# A nanobody interface with the quinol monooxygenase YgiN

The target was YgiN from Pseudomonadota: MNTSATERFVSLVGTYEIDPLDAAAFARIATASVDQIAGKPGCLYYSASQDLKQANVFHLTEGWATQEALDAHLSSPDFLTMLEQAFTLRIVRRDIYVSESAGRTLLG

The starting nanobody, numbered sequentially like the target, was: QVQLVESGGGLVQAGGSLRLSCAASGRSFVFYAFGWFRQAPGKEREFVAAIGPSGDTTYYADSVKGRFTISRDNAKNTVYLQMNSLKPEDTAVYYCAATRRALLGVDDPSVYDYWGQGTQVTVSS

The two are predicted to dock like this:
Amino acid sequence: MNTSATERFVSLVGTYEIDPLDAAAFARIATASVDQIAGKPGCLYYSASQDLKQANVFHLTEGWATQEALDAHLSSPDFLTMLEQAFTLRIVRRDIYVSESAGRTLLG
Amino acid sequence: QVQLVESGGGLVQAGGSLRLSCAASGRSFVFYAFGWFRQAPGKEREFVAAIGPSGDTTYYADSVKGRFTISRDNAKNTVYLQMNSLKPEDTAVYYCAATRRALLGVDDPSVYDYWGQGTQVTVSS
């Protein structure tokens, strides 16, 4: 009868606009973050993308099983080191949003 | 969006020490770099110190190097300024400030988006 959705989780979406002169350096930091973070406890998905229309804009899309898992990640030394490295770059705009999700269903 | 509340100011004799605290609201604390600024009567607001999100990168105005130490406790959402060997010239209102942006121009007040109300420090001779 019921098609189950996935369990509730926490979604994080981030957008970074970087000065064009620093975009390559930011891309390297973001690339390294995927390798380090995707295996963390409670990480459901972690993606870093470069915007197709603005090469100096980057998007982070993350899913975490619980708020506690996200909080542990955000307080971890490896995350804070990467964030501090990004803060040495010319960040024009930085928007980070967290949402509670009731679940997700694979459609494709 | 962060709210900042400074505390720990007061009257102290020259050569003495004070520790200022800046309590920040919310879980967004780890996303910010923080700075301390000060303003004496009739003077422009001047940079004192700044600290990056991890706490590993710190910056100091020349006038306070070796005497002041900035630190942060991410578990308590608090930034500290330990002020040692205080001089009458350190008398000012001290402000905590936060930025979501780069550490470039950390000594420029316009980089900081959020400010506390300030705490008075008075150093008597």
């Amino acid at each position: 009868m019921n098609t189950s959705a996935t369990e509730r989780f926490v979604s994080l979406v981030g957008t970074y606009e970087i000065d064009p002169l620093d975009a390559a350096a930011f891309a390297r930091i973001a690339t390294a973050s995927v390798d380090q973070i995707a295996g963390k406890p409670g990480c459901l998905y972690y993606s870093a993308s470069q915007d197709l229309k603005q090469a100096n804009v980057f998007h982070l899309t993350e899913g975490w099983a619980t708020q506690e898992a996200l909080d542990a990640h955000l307080s971890s030394p490896d995350f804070l080191t990467m964030l501090e490295q990004a803060f040495t770059l010319r960040i024009v705009r930085r928007d980070i949003y967290v949402s509670e999700s009731a679940g997700r269903t694979l459609l494709g | 969006q962060v709210q900042l509340v400074e505390s720990g100011g007061g009257l102290v004799q020259a050569g003495g020490s004070l520790r200022l605290s800046c309590a920040a609201s919310g879980r967004s604390f780890v996303f910010y770099a923080f700075g301390w600024f000060r303003q004496a009567p009739g003077k422009e607001r001047e940079f004192v110190a700044a600290i990056g999100p991890s706490g590993d990168t710190t910056y100091y105005a020349d006038s306070v190097k070796g005497r002041f130490t900035i630190s942060r406790d991410n578990a308590k959402n608090t930034v500290y300024l330990q002020m040692n060997s205080l001089k009458p010239e350190d008398t000012a209102v001290y402000y905590c400030a936060a930025t979501r942006r780069a550490l470039l121009g950390v000594d420029d007040p316009s980089v900081y988006d959020y400010w506390g109300q300030g705490t008075q420090v008075t150093v008597s001779s």

All structures were modelled, and every effect on binding is a prediction drawn from them rather than a measurement.

## The binder loops along the target's helices and strand

The first step made R101→Y in CDR3, where the arginine only grazed target F87, I91 and V92. The variant showed essentially unchanged predicted binding, so the starting design remained the baseline. The tyrosine lay against target R93 and R94, packing that apparently added little.

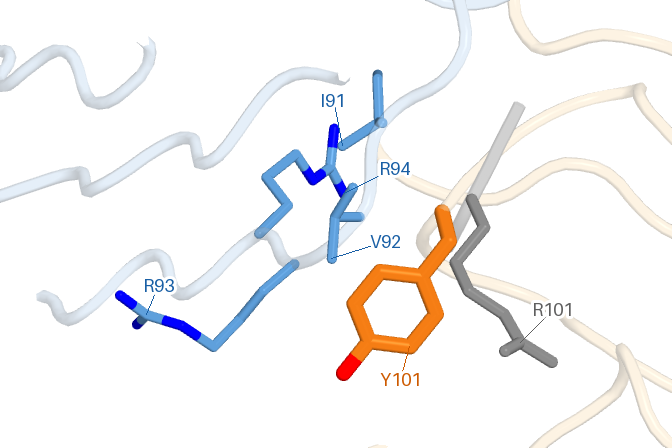
R101→Y beside target I91, V92, R93 and R94, with the old side chain in gray, the new one in orange and target residues in blue. These views use one predicted model apiece and draw its polar contacts as dashes; only those that persist from model to model count as bonds in the text.

R27→Y + V30→T + G52→Q altered, respectively, a salt bridge to target D71, packing against L80 and a faint contact with E84. Predicted target engagement was reduced relative to the baseline. The variant could not be placed reliably, so lost charge pairing and weaker hydrophobic contact were only possible causes.

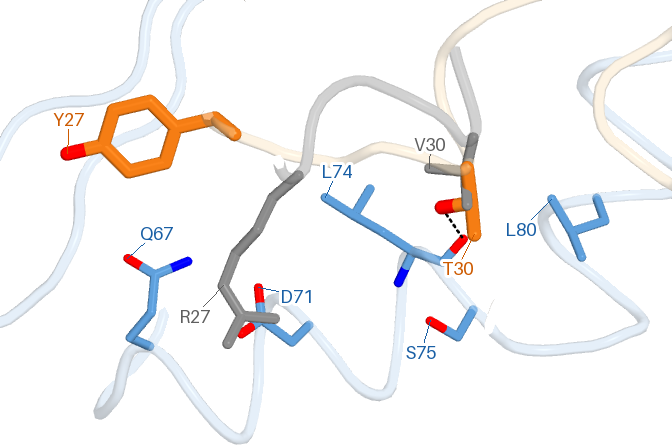
V30→T and R27→Y with target Q67, D71, L74, S75 and L80.

The next step concerned T57→I in CDR2, whose threonine packed against target E84 and bonded to it through both backbone and side chain. It made no appreciable difference to computed binding and was not kept. Isoleucine preserved the packing and backbone hydrogen bond, suggesting that the hydroxyl was dispensable.

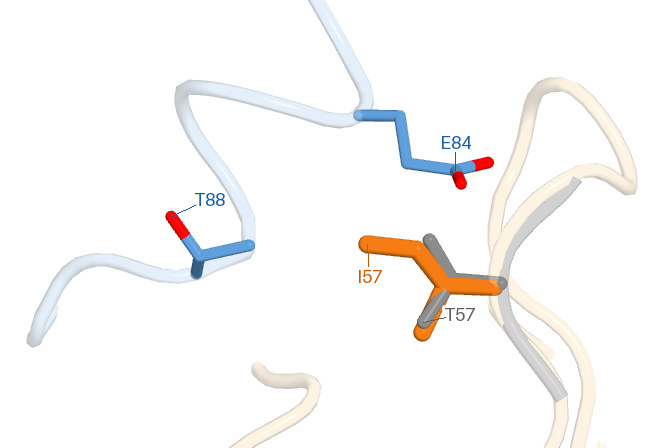
T57→I with target E84 and T88.

In G52→K + P53→Q + A102→L, the glycine had brushed target E84, the proline had rested on L83, E84 and F87, and the alanine on R90. Given these mutations, the binder was expected to bind far worse. No dependable pose emerged; three larger side chains may have crowded the interface.

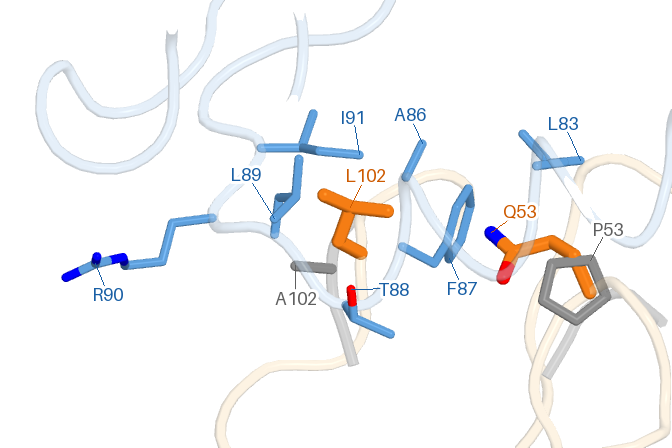
A102→L and P53→Q, overlaid on the earlier design's pose, near target L83, F87 and R90.

G52→N + S54→A + D56→N replaced two residues at the fringe of target E84, along with a serine that hydrogen-bonded to it and packed against L80. The variant showed poorer predicted binding. Its placement was uncertain, and loss of the serine hydroxyl could not be separated from the other changes.

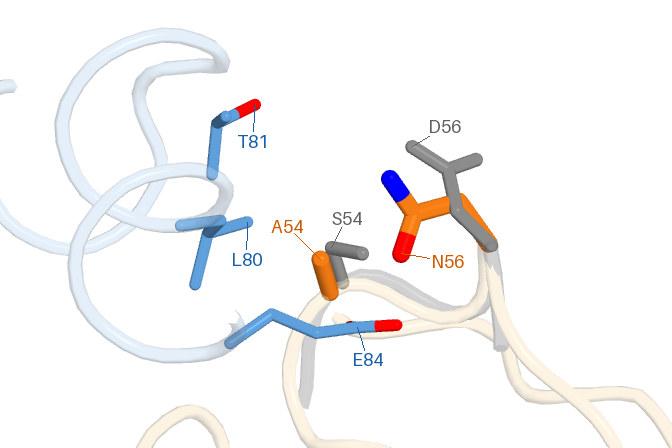
S54→A and D56→N, overlaid on the earlier design's pose, with target L80, T81 and E84.

## The surface around target F87

A102→G removed the methyl group of a CDR3 residue that lay against target R90. Predicted engagement improved, and the variant became the baseline. The glycine made only glancing contact with target F87, so new contacts did not explain the gain; less bulk or greater backbone freedom may have helped the loop settle.

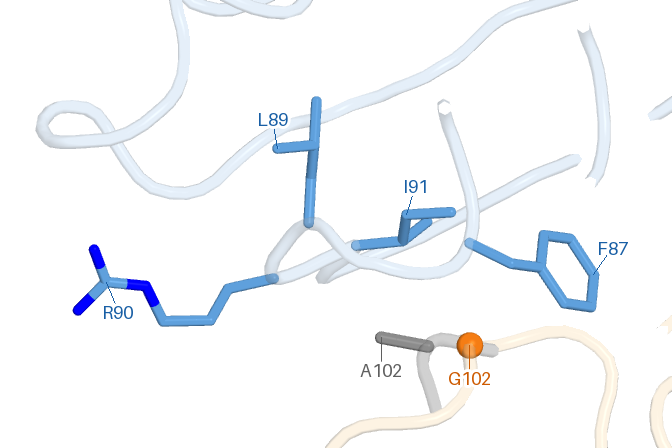
A102→G with target F87, L89, R90 and I91.

Next came P53→N, at the proline seated on target L83, E84 and F87. It hurt predicted binding severely. Asparagine kept those neighbours and added hydrogen bonds to the target backbone at L80 and E84, while binder T57 and L104 lost some packing. A rigid, nonpolar ring probably suited this largely hydrophobic patch better than an amide, which is costly to strip of water.

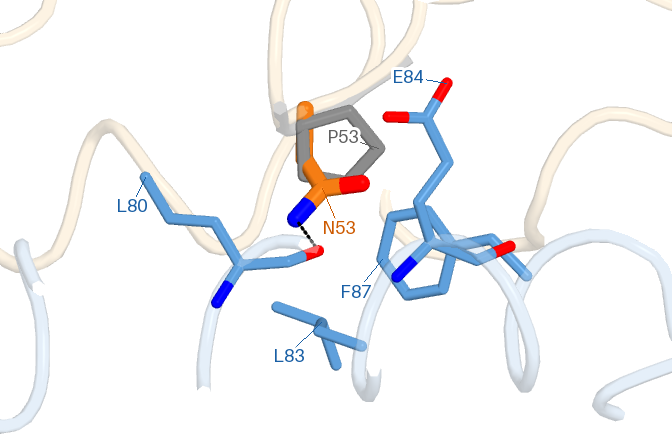
P53→N with target L80, L83, E84 and F87.

G52→R + T57→G + L104→V changed the glycine near target E84, the threonine bonded to it, and a leucine spanning target T88, L89 and R90. With these mutations, the binder was predicted to bind worse. R52 formed a salt bridge with target E84, but G57 lost the hydrogen bonds, V104 no longer reached target T88, and binder P53, S54 and L103 each lost packing. The scattered losses apparently outweighed one new charge pair.

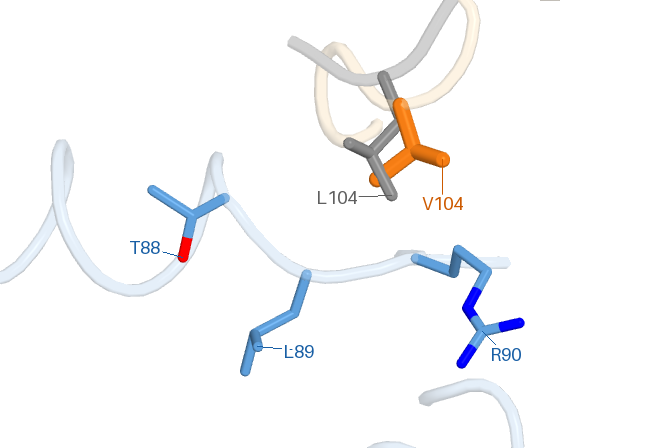
L104→V with target T88, L89 and R90.

## CDR3 and the neighbouring CDR2 edge

R100→S replaced an arginine that formed a salt bridge with target D95 and a hydrogen bond to the backbone of R94. The variant showed far better predicted binding and became the baseline. Serine packed against target R94, while binder R27 gained contacts with target Q67, and binder V30 with target F79. Although binder T57 and L104 lost some packing, removing the long side chain plausibly let CDR1 sit closer.

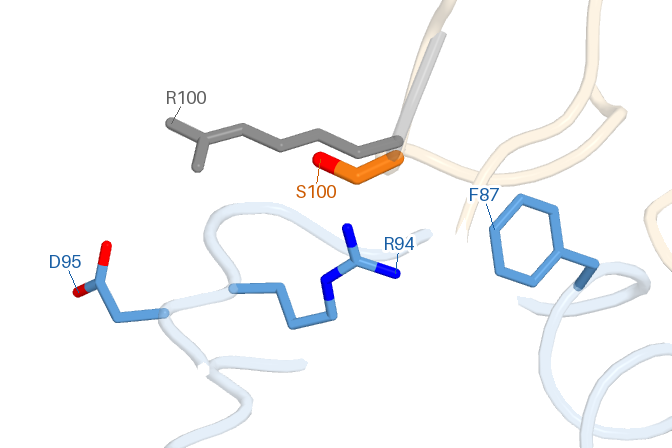
R100→S with target F87, R94 and D95.

G52→S + S54→R + R101→W altered the glycine beside target E84, the serine bonded to it, and an arginine whose backbone paired with that of target I91. Modelled engagement fell below the baseline. S52 bonded to target E84 and R54 to target T81, while W101 kept the backbone pairing. However, target E84 lost hydrogen bonds from binder positions 54 and 57 and lay close to binder D56, suggesting a cost from disrupted bonding and like-charge repulsion.

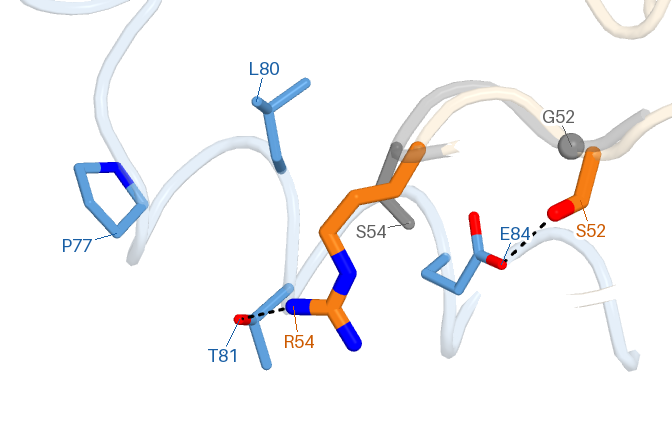
S54→R and G52→S with target P77, L80, T81 and E84.

The following step, G102→D, involved the glycine that skimmed target F87, L89 and I91. It greatly weakened predicted binding. Aspartate packed against target L89, R90 and I91 and bonded to the I91 backbone, which lost its pairing with binder R101. A charged side chain here probably intruded on the close approach of the two backbones.

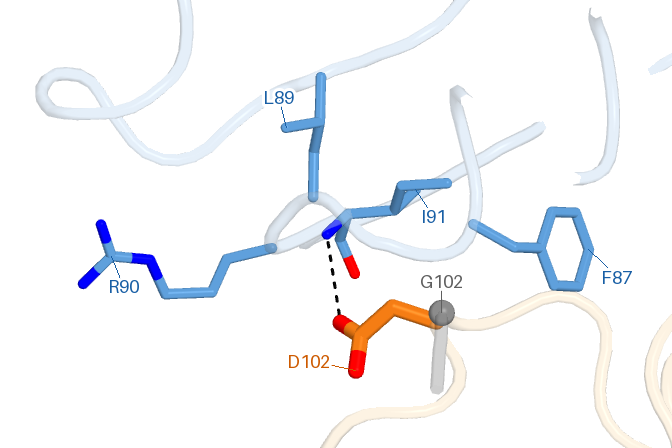
G102→D with target F87, L89, R90 and I91.

S110→E changed a CDR3 residue with no persistent target contact. Given this mutation, the binder was expected to bind much as before, and the baseline stood. Glutamate likewise found no steady partner, consistent with a position outside the interface.

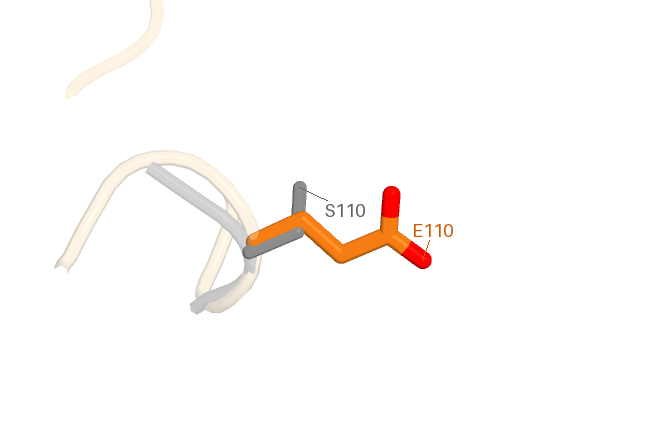
S110→E, with no target residue near enough to be drawn.

## The patch around target F79 and R94

F31→I replaced a CDR1 residue that packed against target L74, F79, R94 and I96 and bonded to R94 through its backbone. The variant showed poorer computed binding. Isoleucine retained the bond but packed only against target L83, and binder V30 shifted from target F79 and L80 to L74. The shorter, β-branched side chain probably could not cover the surface that the ring had spanned.

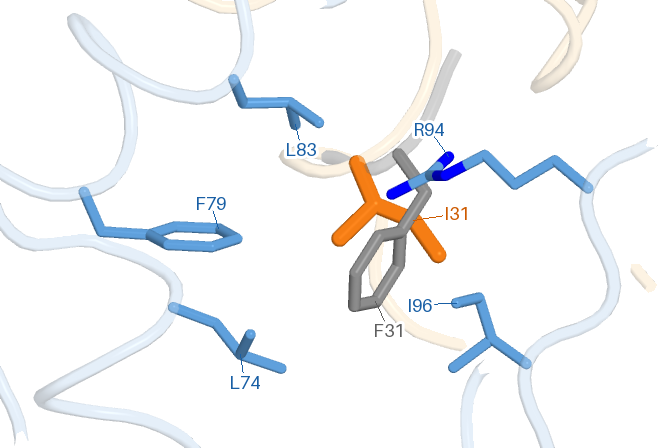
F31→I with target L74, F79, L83, R94 and I96.

F31→L + S54→R + G55→R changed the same ring, the serine bonded to target E84, and a glycine just within reach of E84. Predicted engagement was comparable to the baseline, which was retained. L31 kept contact with target F79 and the bond to R94, binder R54 bonded to target T81, and R55 had no stable partner. Leucine may have replaced the ring better than isoleucine did, although the arginines could have masked a loss.

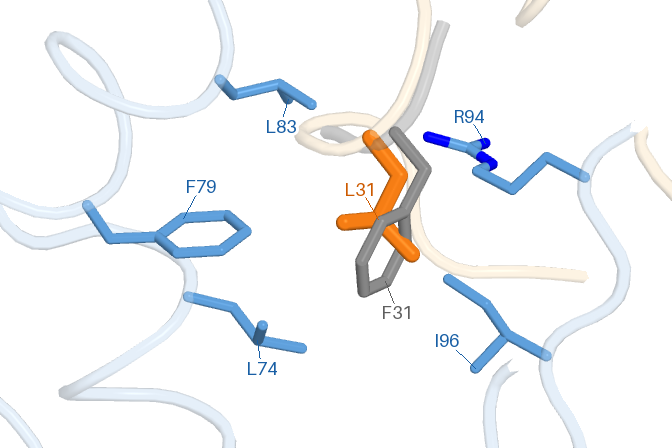
F31→L with target L74, F79, L83, R94 and I96.

S100→N concerned the serine resting against target R94. It sharply impaired modelled binding. Asparagine bonded to the R94 backbone, as the original arginine had, while binder V30 left target F79 and L80 for L74. Together, the three residues tried suggested that small size mattered more here than that hydrogen bond.

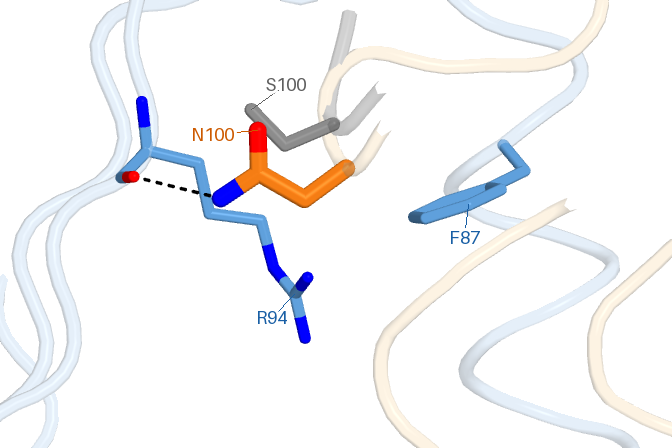
S100→N with target F87 and R94.

Y32→R + D56→P + G102→L replaced three lightly engaged residues: the tyrosine near target F87 and R94, the aspartate near E84, and the glycine near F87, L89 and I91. So altered, the binder was expected to bind far worse. No trustworthy arrangement was obtained. Bulk at binder position 102 was a plausible cause, given the earlier steps, but was not isolated.

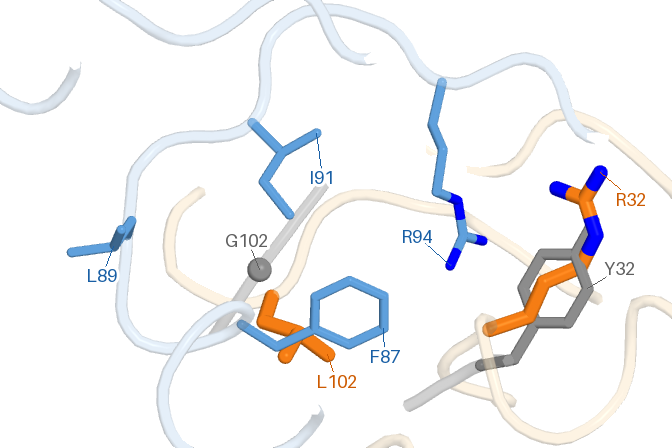
G102→L and Y32→R with target F87, L89, I91 and R94.

## The rim at target E84 and T88

In F34→Y + D56→A + L104→Q, the phenylalanine had lacked a steady target contact, the aspartate had grazed target E84, and the leucine had lain against R90. The variant showed better predicted binding and became the baseline. Q104 kept that packing and added a hydrogen bond to the backbone of target T88, while Y34 and A56 gained no contacts. The new bond and the removal of a negative charge near target E84 could both have contributed, but neither was tested alone.

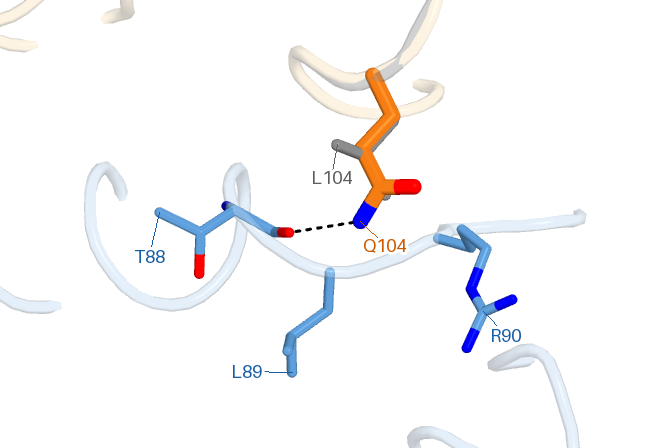
L104→Q with target T88, L89 and R90.

A56→G trimmed an alanine that scarcely reached target E84. Predicted engagement was similar to the baseline, and alanine was kept. Glycine made the same marginal contact, suggesting that the methyl group mattered little.

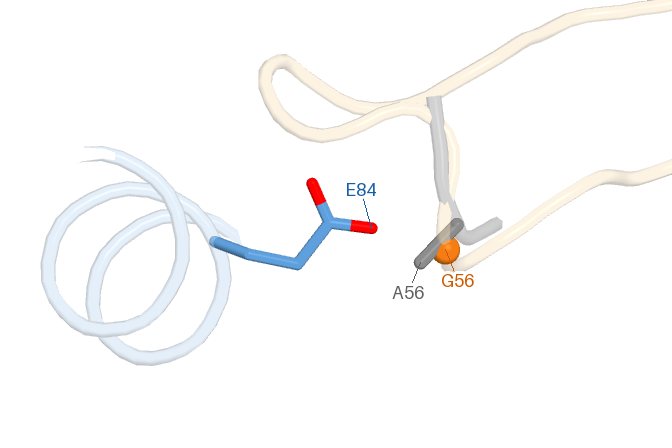
A56→G with target E84.

## The interface as a whole

The best design carried F34→Y + D56→A + R100→S + A102→G + L104→Q. Its interface was modelled with confidence, and it was predicted to bind far better than the starting nanobody.

Its sequence was: QVQLVESGGGLVQAGGSLRLSCAASGRSFVFYAYGWFRQAPGKEREFVAAIGPSGATTYYADSVKGRFTISRDNAKNTVYLQMNSLKPEDTAVYYCAATSRGLQGVDDPSVYDYWGQGTQVTVSS

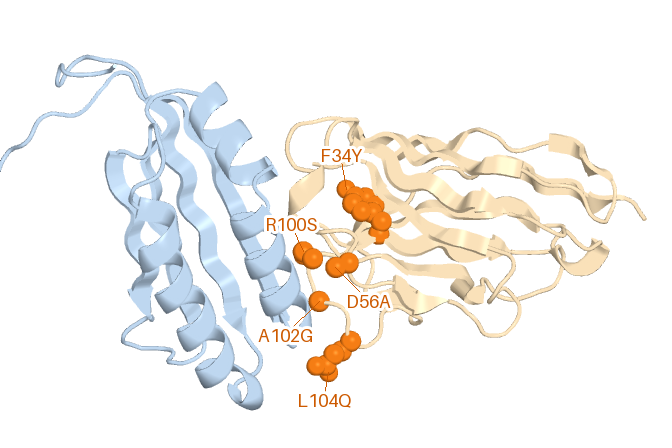
The final complex, with the target in pale blue, the binder in pale orange and side chains that differ from the start as orange spheres.

The predictions favored nonpolar binder residues against the target's helices: V30 on F79 and L80, the F31 ring on L74, F79 and the strand residue I96, A33 on F87, and P53 on L83 and F87. Polar contacts surrounded this core. Binder S54 and T57 bonded to target E84, although the T57 hydroxyl was replaceable, and binder R27 bonded to target Q67.

In CDR3, the predictions favored serine at 100 and glycine at 102, small residues flanking the backbone bond from binder R101 to target I91 and close to that from binder L103 to target F87. Glutamine at 104 and an uncharged residue at 56 belonged to a favorable combination. The models disfavored larger side chains at 100 and 102, asparagine at 53, isoleucine at 31, and every combination that replaced G52. Added hydrogen bonds or salt bridges did not by themselves improve predicted binding; this surface appeared to reward a close fit of the loops above all.